# Substitutions in a nanobody against an arsenate reductase family protein

The target is a protein from Gammaproteobacteria, classed among arsenate reductases and their relatives.

Target sequence (possibly one domain of the protein): MANTSTPPVLYGIKNCDTVKKARKWLDANNIEYVFHDFRSDGLHANQLKKWFSQADITTVVNKRSTTWKQLDHADQQALEAGHGQAIIMANPTLIKRPVLELNGEVTFGFKPEHYQTIFDQ

Starting nanobody (numbered sequentially, not by an antibody scheme): EVQLLESGGGEVQPGGSLRLSCAASGFTFSDYYMSWYRQAPGKQREWVSTILYGGASGYAESVKGRFTISRDNAKNTLYLQMSSLRAEDTAVYYCARQVTTDYSGRYYYYLDVWGQGTLVTVKP

Predicted structure:
């Protein structure tokens, strides 16, 4: 569809092990990309709106995280109902990492074989 | 009407500096990723740099460390500060707005609005 390719965008937390693995994979494959660090660069409502339009709560939010477990019950229920964008904006460590935006599609998590499939398209 | 207008191009010696500007109008500038691309004579247009809503940015390897993208959301203006310019940086530089669109139930990224371009010439 697009006549001029756009760079992939990788989101995460710089020191997260899985994010580091994804960045090493991209670098090793000579893929130029934009990196967005949730802690230093923040989050924007348009990012979350897009991600929730393509994925449900179980894909976007890491319910095994300490951050999730420390949320009060009302906030957990709001997130499960898809109404918790403000909660995620305040607690970006809730997001499954890394998030890859490529060609308009959003992928959560990192596996080398999955990235190989995405980037071979 | 959505418009992007580049300025700041010109002739410069190797090792010199230029600052390009891109004035945006007709849309909520802060809601979009913005990019610089360049096209040298006889070559394909190539990505230079992209800046996200709040300032996170990335660069093509050929310009990393020499170019800095920035945005002023209050002035609806995108910038590219170029330094340590080399002959291979000679090109027409374009700013572009990146969108995501839902088309036939699928999401696509593309650059839907481009400026007219500004010429940068680095003397050999």
């Amino acid at each position: 569809m697009a006549n001029t390719s756009t760079p992939p965008v990788l989101y995460g937390i710089k020191n997260c092990d899985t994010v580091k693995k994804a960045r090493k994979w991209l670098d090793a494959n000579n893929i130029e990309y934009v990196f967005h660090d949730f802690r230093s660069d923040g989050l924007h409502a348009n990012q979350l709106k897009k991600w929730f339009s393509q994925a449900d709560i179980t894909t976007v939010v890491n319910k095994r995280s300490t951050t999730w477990k420390q949320l009060d019950h009302a906030d957990q229920q709001a997130l499960e109902a898809g109404h918790g964008q403000a909660i995620i904006m305040a607690n970006p460590t809730l997001i499954k990492r890394p998030v890859l935006e490529l060609n308009g599609e959003v992928t959560f998590g990192f596996k080398p074989e999955h990235y190989q499939t995405i980037f071979d398209q | 009407e959505v418009q992007l207008l580049e300025s700041g191009g010109g002739e410069v010696q190797p090792g010199g500096s230029l600052r390009l500007s891109c004035a945006a109008s007709g849309f909520t500038f802060s809601d979009y990723y913005m990019s610089w691309y360049r096209q040298a004579p006889g070559k394909q247009r190539e990505w230079v740099s992209t800046i996200l809503y709040g300032g996170a940015s990335g660069y093509a390897e050929s310009v990393k460390g020499r170019f800095t993208i920035s945005r002023d959301n209050a002035k609806n203006t995108l910038y590219l500060q170029m330094s340590s310019l080399r002959a291979e940086d000679t090109a027409v530089y374009y700013c572009a707005r990146q969108v995501t669109t839902d088309y036939s139930g699928r999401y696509y990224y593309y650059l839907d609005v481009w400026g007219q371009g500004t010429l940068v010439t680095v003397k050999p």

The structures and effects on binding described here are a prediction model's presumably sensible estimates, and none has been measured.

## The CDR2 side

Round 1 tries G58P in CDR2, where the binder's Gly58 only grazes target Tyr33 and Val34. The variant is predicted to bind far worse, so the starting design remains the baseline. The model cannot place it on the target with confidence. With so little contact to lose, the likely problem is the backbone: proline restricts its angles and removes an amide hydrogen, which could distort CDR2.

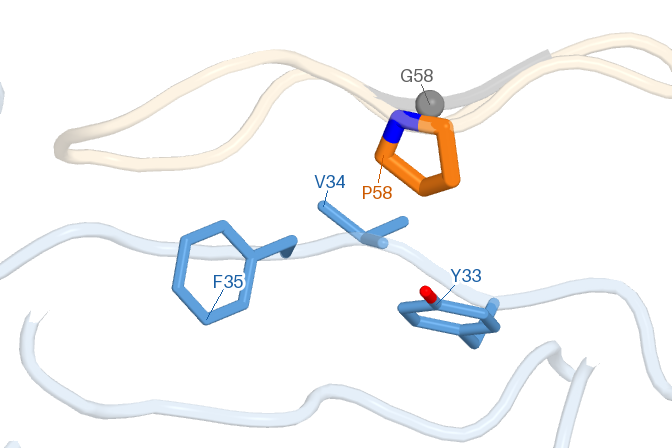
G58P laid onto the earlier design's pose, with the old residue in gray, the new one in orange, and target Tyr33, Val34 and Phe35 in blue. These views use one predicted model apiece and draw its polar contacts as dashes; the text counts only contacts that most of the models share.

Round 2 makes the substitution G54M, at a CDR2 glycine that has no consistent contact with the target. This is predicted to stabilize the complex, and Met54 joins the baseline. The new side chain lies against target His44. Meanwhile, target Lys50 gains a hydrogen bond from binder Tyr53 and loses its contacts with binder Tyr109. A flexible, nonpolar methionine probably helps by covering the histidine ring, though the rearrangement around the lysine may also matter.

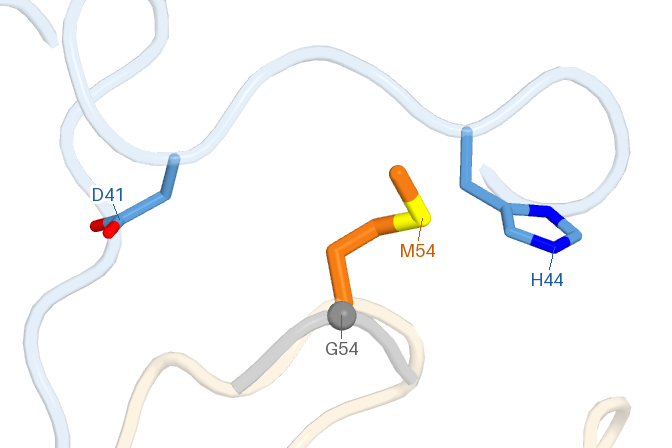
G54M, shown with target Asp41 and His44.

## CDR3 and the helix carrying target Lys50

In round 3, G105K replaces a CDR3 glycine that brushes target Ser53 and Gln54. Predicted binding is about the same, and the baseline keeps Gly105. The lysine is just as marginally in touch with those residues, which suggests that its extra length and charge mostly face solvent.

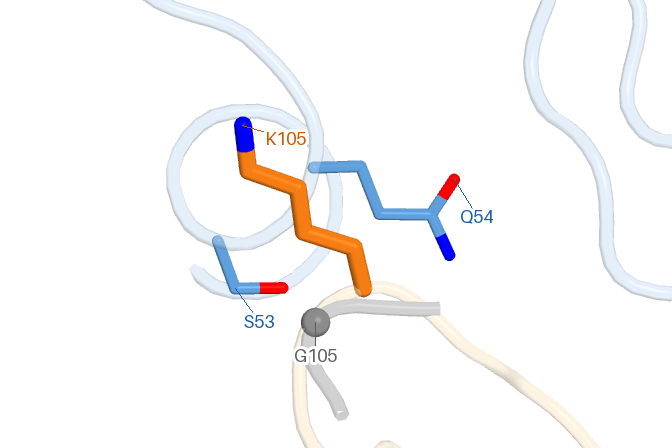
G105K beside target Ser53 and Gln54.

Round 4 tests T100D in CDR3. Binder Thr100 rests against target Lys50 and hydrogen-bonds to it. The variant is inferior by the score and is dropped. Asp100 does form a salt bridge with that lysine, and binder Tyr109 regains contact with it. However, binder Asp31 loses a hydrogen bond to target Asn46, and binder Trp114 comes away from target Thr4. The salt bridge may not repay those losses plus the cost of stripping water from a carboxylate.

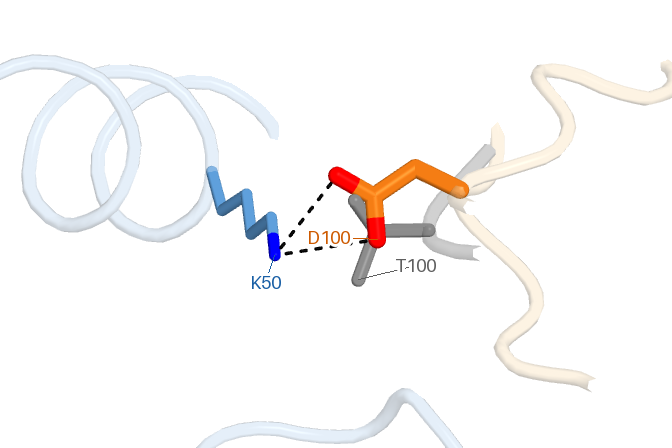
T100D next to target Lys50.

Round 5 introduces Y107R, at a CDR3 tyrosine that leans on target Lys50 and Gln54. The two designs are roughly level by the score, so Tyr107 stays. Arg107 contacts target Gly104 in a nearby loop instead, apparently trading one modest patch of contact for another.

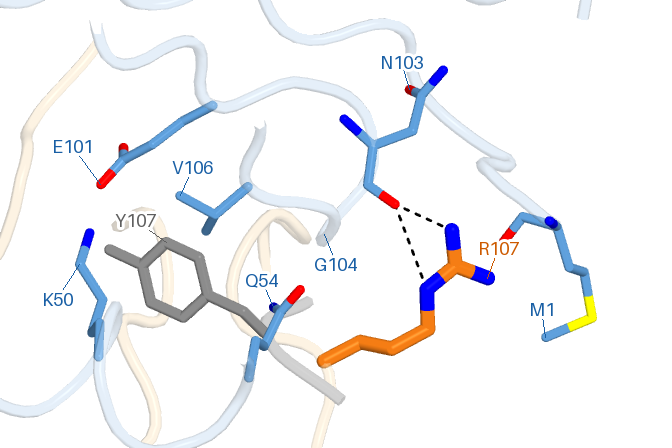
Y107R among target residues including Lys50, Gln54, Glu101 and Gly104.

Round 6 applies T100W to the binder threonine that touches and hydrogen-bonds to target Lys50. The result is predicted to bind better and becomes the baseline. Trp100 spreads across target Lys50, Ser53 and Gly104, and hydrogen-bonds to the backbone of that glycine. Binder Tyr107 gains a hydrogen bond to the backbone of target Ser53 and a contact with target Gly104. Binder Tyr33 also takes over from binder Tyr53 as a hydrogen-bond partner of the lysine. The broad indole ring probably helps by spanning the target's helix and the adjacent loop, which threonine is too small to do.

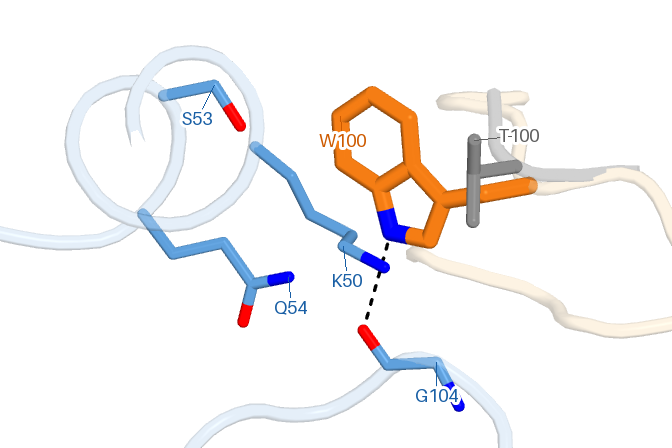
T100W with target Lys50, Ser53, Gln54 and Gly104.

## The target's strands

Round 7 turns to L52S in CDR2. Binder Leu52 sits on a strand surface formed by target Val9, Tyr11, Val34 and His36. The substitution is predicted to destabilize the complex severely and is not kept. No reliable binding arrangement emerges for the serine variant. A small polar side chain would leave this largely nonpolar patch uncovered, so the leucine is likely an anchor for the interface.

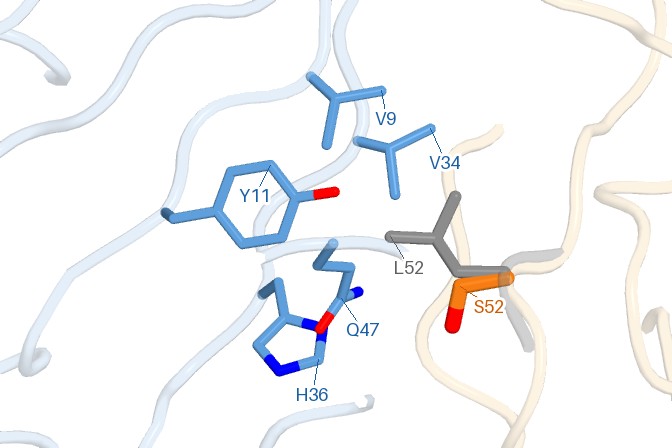
L52S superimposed on the earlier design's pose, with target Val9, Tyr11, Val34, His36 and Gln47.

## Between target Lys50 and the Gly104 loop

Round 8 tries Y107W. In the current baseline, binder Tyr107 hydrogen-bonds to the backbone of target Ser53 and touches target Gln54 and Gly104. There is little change in predicted binding, and the tyrosine is retained. Trp107 keeps only the contact with target Gln54. Since both arginine and tryptophan are tolerated, the tyrosine's particular contacts seem to contribute little.

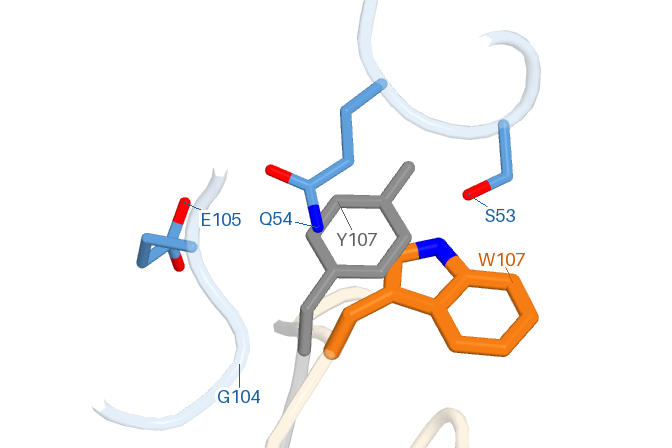
Y107W near target Ser53, Gln54, Gly104 and Glu105.

The substitution in round 9 is Y109D. This CDR3 tyrosine contacts target Thr6, Lys50, Glu101 and Gly104, with hydrogen bonds to the lysine and the glutamate. By the score the variant is superior, so the baseline now carries G54M/T100W/Y109D.

Asp109 forms a salt bridge with target Lys50, hydrogen-bonds to the backbone of target Gly104, and fits against target Thr6, Asn103 and Gly104. Binder Tyr33 gives up its hydrogen bond to the lysine. Why would aspartate help here and not at position 100? A plausible answer is that here it finds both a positive charge and a backbone hydrogen bond, which together compensate better for the water it loses.

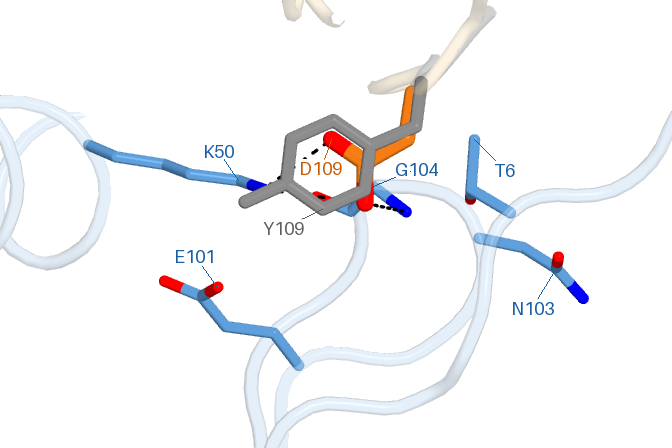
Y109D with target Thr6, Lys50, Glu101, Asn103 and Gly104.

Round 10 tests W100R, replacing an indole that now lies against target Lys50 and Ser53. The arginine version is predicted to bind worse, and Trp100 stays. Arg100 touches target Lys50 and Gly104, and hydrogen-bonds to the lysine's backbone and to target Ser53. Binder Tyr107 loses its packing against that serine. The new hydrogen bonds apparently do not replace a rigid aromatic surface, and a positive charge near the lysine may add a penalty.

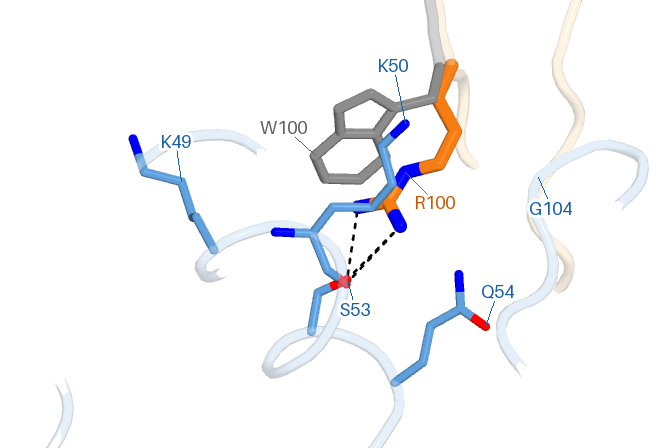
W100R alongside target Lys49, Lys50, Ser53, Gln54 and Gly104.

Round 11 puts the opposite charge in place of the same ring over target Lys50 and Ser53, with W100E. This variant is far inferior by the score and is discarded. Glu100 contacts target Lys50 and makes a salt bridge with it, but no longer touches target Ser53. As with T100D, pairing the charges is not enough. Lost packing is one likely cause, and another is that binder Asp109 already pairs with this lysine, leaving a second acid little to gain.

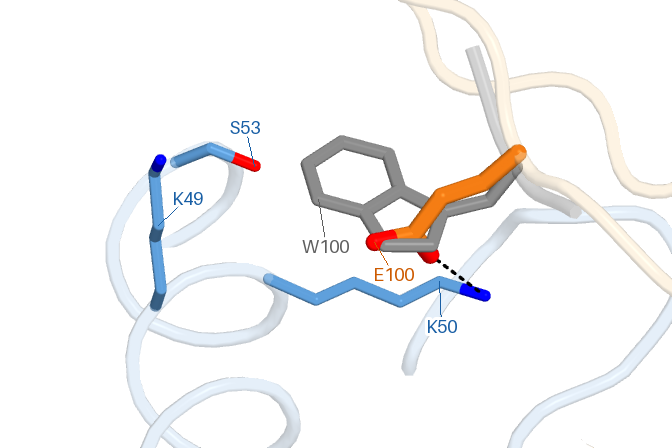
W100E with target Lys49, Lys50 and Ser53.

Round 12 makes D109P. Binder Asp109 holds the salt bridge to target Lys50 and the backbone hydrogen bond to target Gly104, and also meets target Thr6 and Asn103. Predicted binding is much worse, leaving the baseline as it is.

Pro109 only skims target Thr6, Asn103 and Gly104, and the effects spread along CDR3. Binder Trp100 leaves target Ser53, while binder Tyr107 loses its hydrogen bond to that serine and its contact with target Gln54. Some contacts appear, from binder Tyr33 and Tyr107 to target Lys50 and from binder Arg106 to target Glu105, but they do not compensate. Proline cannot make the aspartate's polar interactions, and it probably reshapes the loop too.

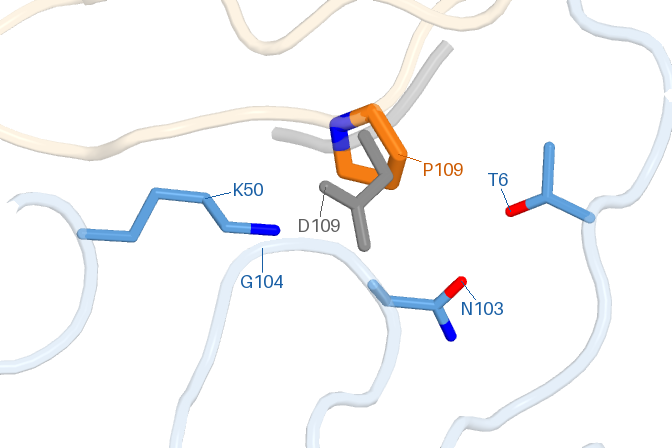
D109P with target Thr6, Lys50, Asn103 and Gly104.

## The CDR1 edge and the CDR3 face

Round 13 moves to CDR1 with D31S, where binder Asp31 now has only glancing contact with target His44 and Asn46. The complex is predicted to be about as stable as before, and the substitution is not carried forward. Ser31 stays just within reach of target Asn46. This looks like a rim position where the negative charge matters little.

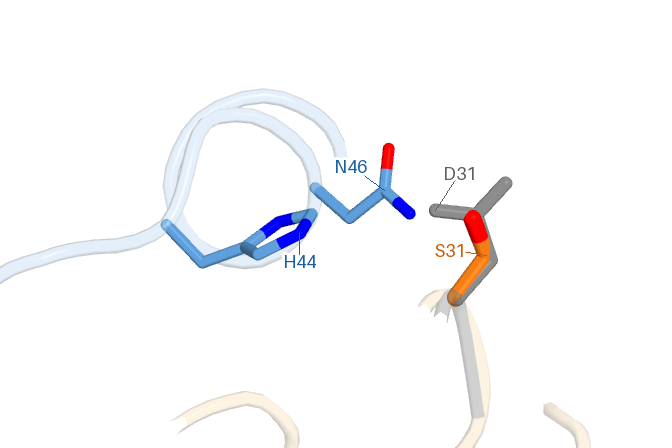
D31S near target His44 and Asn46.

In round 14, W100D exchanges the CDR3 tryptophan covering target Lys50 and Ser53 for a short acid. The nanobody is predicted to bind far worse, so the baseline keeps Trp100. The variant docks differently: Asp100 touches target Cys16, makes a backbone-to-backbone hydrogen bond with target Asp17, and forms a salt bridge with target Arg97. These contacts belong to another pose and should not be read as additions to the existing interface. The move suggests that the original site is much less attractive with an acid in place of the indole.

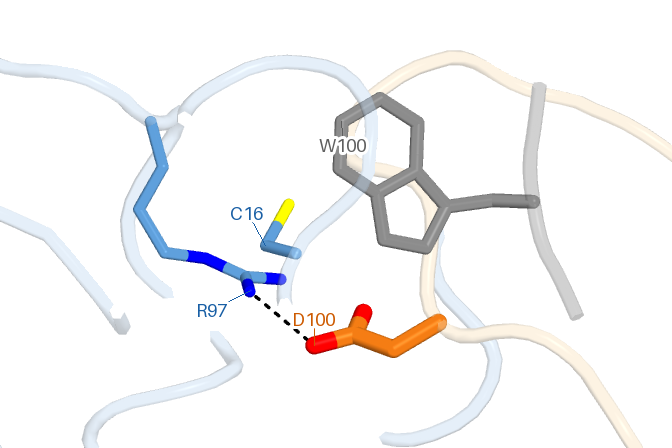
W100D with target Cys16 and Arg97, the old binder laid onto the new pose.

Round 15 tries D109R, reversing the charge of the binder residue that pairs with target Lys50 and hydrogen-bonds to target Gly104. It is predicted to destabilize the complex strongly, and Asp109 remains. Arg109 contacts target Glu101 and Gly104 and forms a salt bridge with the glutamate, but its positive charge ends up close to target Lys50. Binder Thr50 also loses contact with target Pro7, as does binder Trp100 with target Ser53. Turning attraction to the lysine into repulsion probably outweighs the new salt bridge.

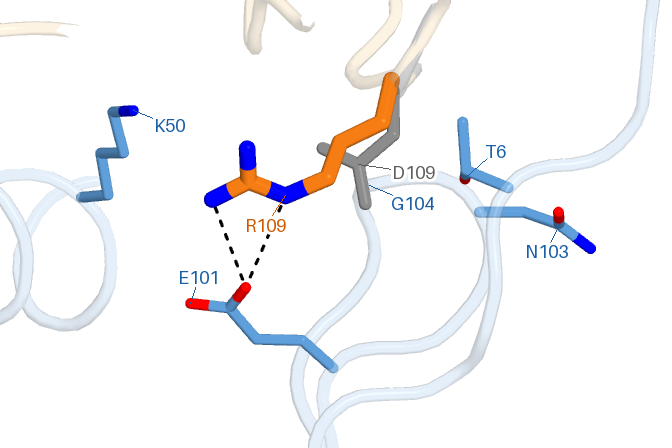
D109R amid target Thr6, Lys50, Glu101, Asn103 and Gly104.

## CDR2 over the strands and the His44 loop

Round 16 tests L52I, an isomer swap at the binder leucine resting on target Val9, Tyr11, Val34 and His36. The isoleucine version is inferior by the score and is set aside. Of that patch, Ile52 reaches only His36. Elsewhere, binder Met54 gains contact with target Asp41, and binder Tyr107 loses packing against target Ser53. Isoleucine is similarly hydrophobic but branches closer to the backbone, so this result and L52S together suggest that the patch needs leucine's shape as well as its nonpolar character.

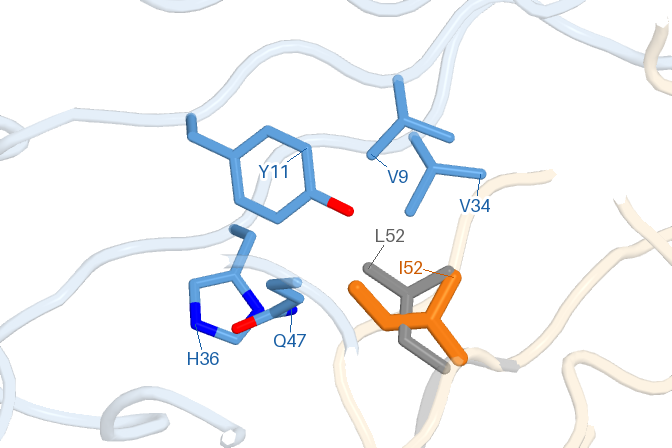
L52I with target Val9, Tyr11, Val34, His36 and Gln47.

Round 17 brings Y53K to the neighboring binder tyrosine, whose side chain lies along target His44, Asn46 and Gln47. The variant is predicted to bind much worse, and Tyr53 is kept. Its placement on the target is too uncertain to assign new contacts. A flat aromatic ring can lie against histidine and amide groups, and a flexible, charged lysine is presumably a poor replacement.

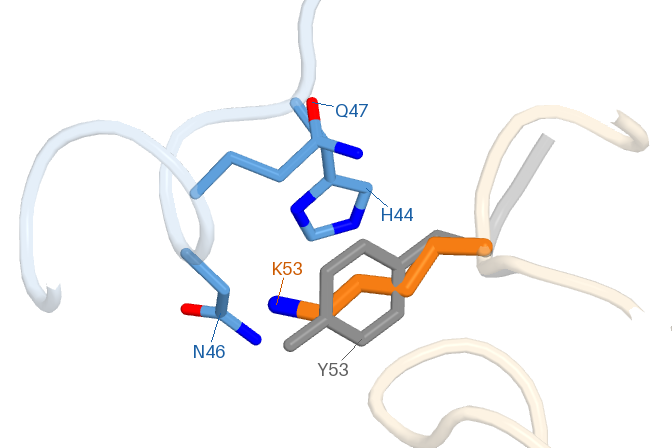
Y53K overlaid on the earlier design's pose, with target His44, Asn46 and Gln47.

Round 18 makes S57F, at a CDR2 serine in faint contact with target Val34 and Phe35. By the score it is far inferior, and it is not adopted. Phe57 has the same faint contacts, so these do not explain the loss.

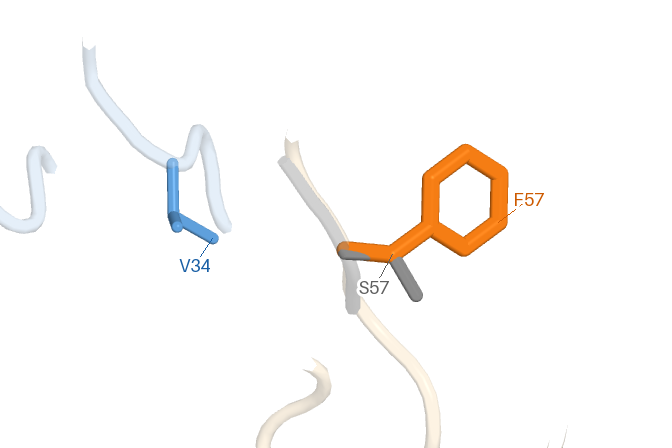
S57F beside target Val34.

## What this target wants from a binder

The best design overall carries G54M/T100W/Y109D. It is predicted to bind far better than the starting nanobody, and its interface is modelled with confidence.

Final sequence: EVQLLESGGGEVQPGGSLRLSCAASGFTFSDYYMSWYRQAPGKQREWVSTILYMGASGYAESVKGRFTISRDNAKNTLYLQMSSLRAEDTAVYYCARQVWTDYSGRYYDYLDVWGQGTLVTVKP

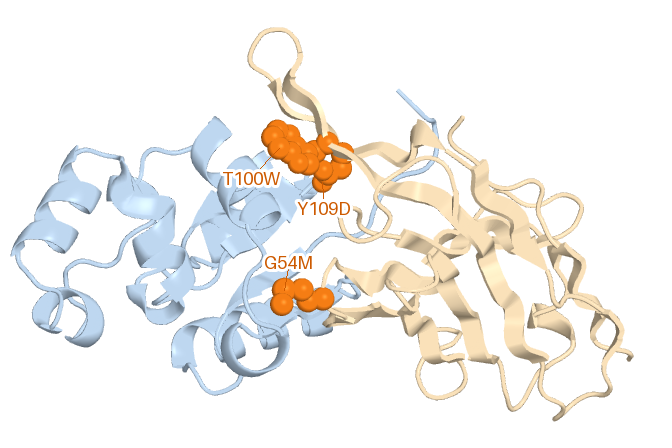
The whole final complex, with the target in pale blue, the binder in pale orange, and the side chains that differ from the start as orange spheres.

In CDR2, the predictions favor a leucine at position 52 on the patch of target Val9, Tyr11, Val34 and His36. They also favor tyrosine at 53 along target His44, Asn46 and Gln47, and methionine at 54 reaching that histidine. In CDR3, they favor different kinds of side chain around target Lys50: a large aromatic at 100 to pack against it, and a short acid at 109 to pair with its charge and hydrogen-bond to the nearby loop.

Binder Tyr33 hydrogen-bonds to target Tyr11 and Glu101 in both the starting and final models, and framework residues Tyr37, Trp47 and Trp114 contact the target's N-terminal segment. None of these is substituted, so their importance is untested. Binder positions 31, 105 and 107 tolerate the substitutions tried, without a predicted gain.

The predictions argue against a charge of either sign at binder position 100, arginine or proline at 109, serine or isoleucine at 52, lysine at 53, phenylalanine at 57 and proline at 58. Several disfavored variants form a salt bridge, so a new charge pair is best judged together with the packing it replaces and the other charges around it.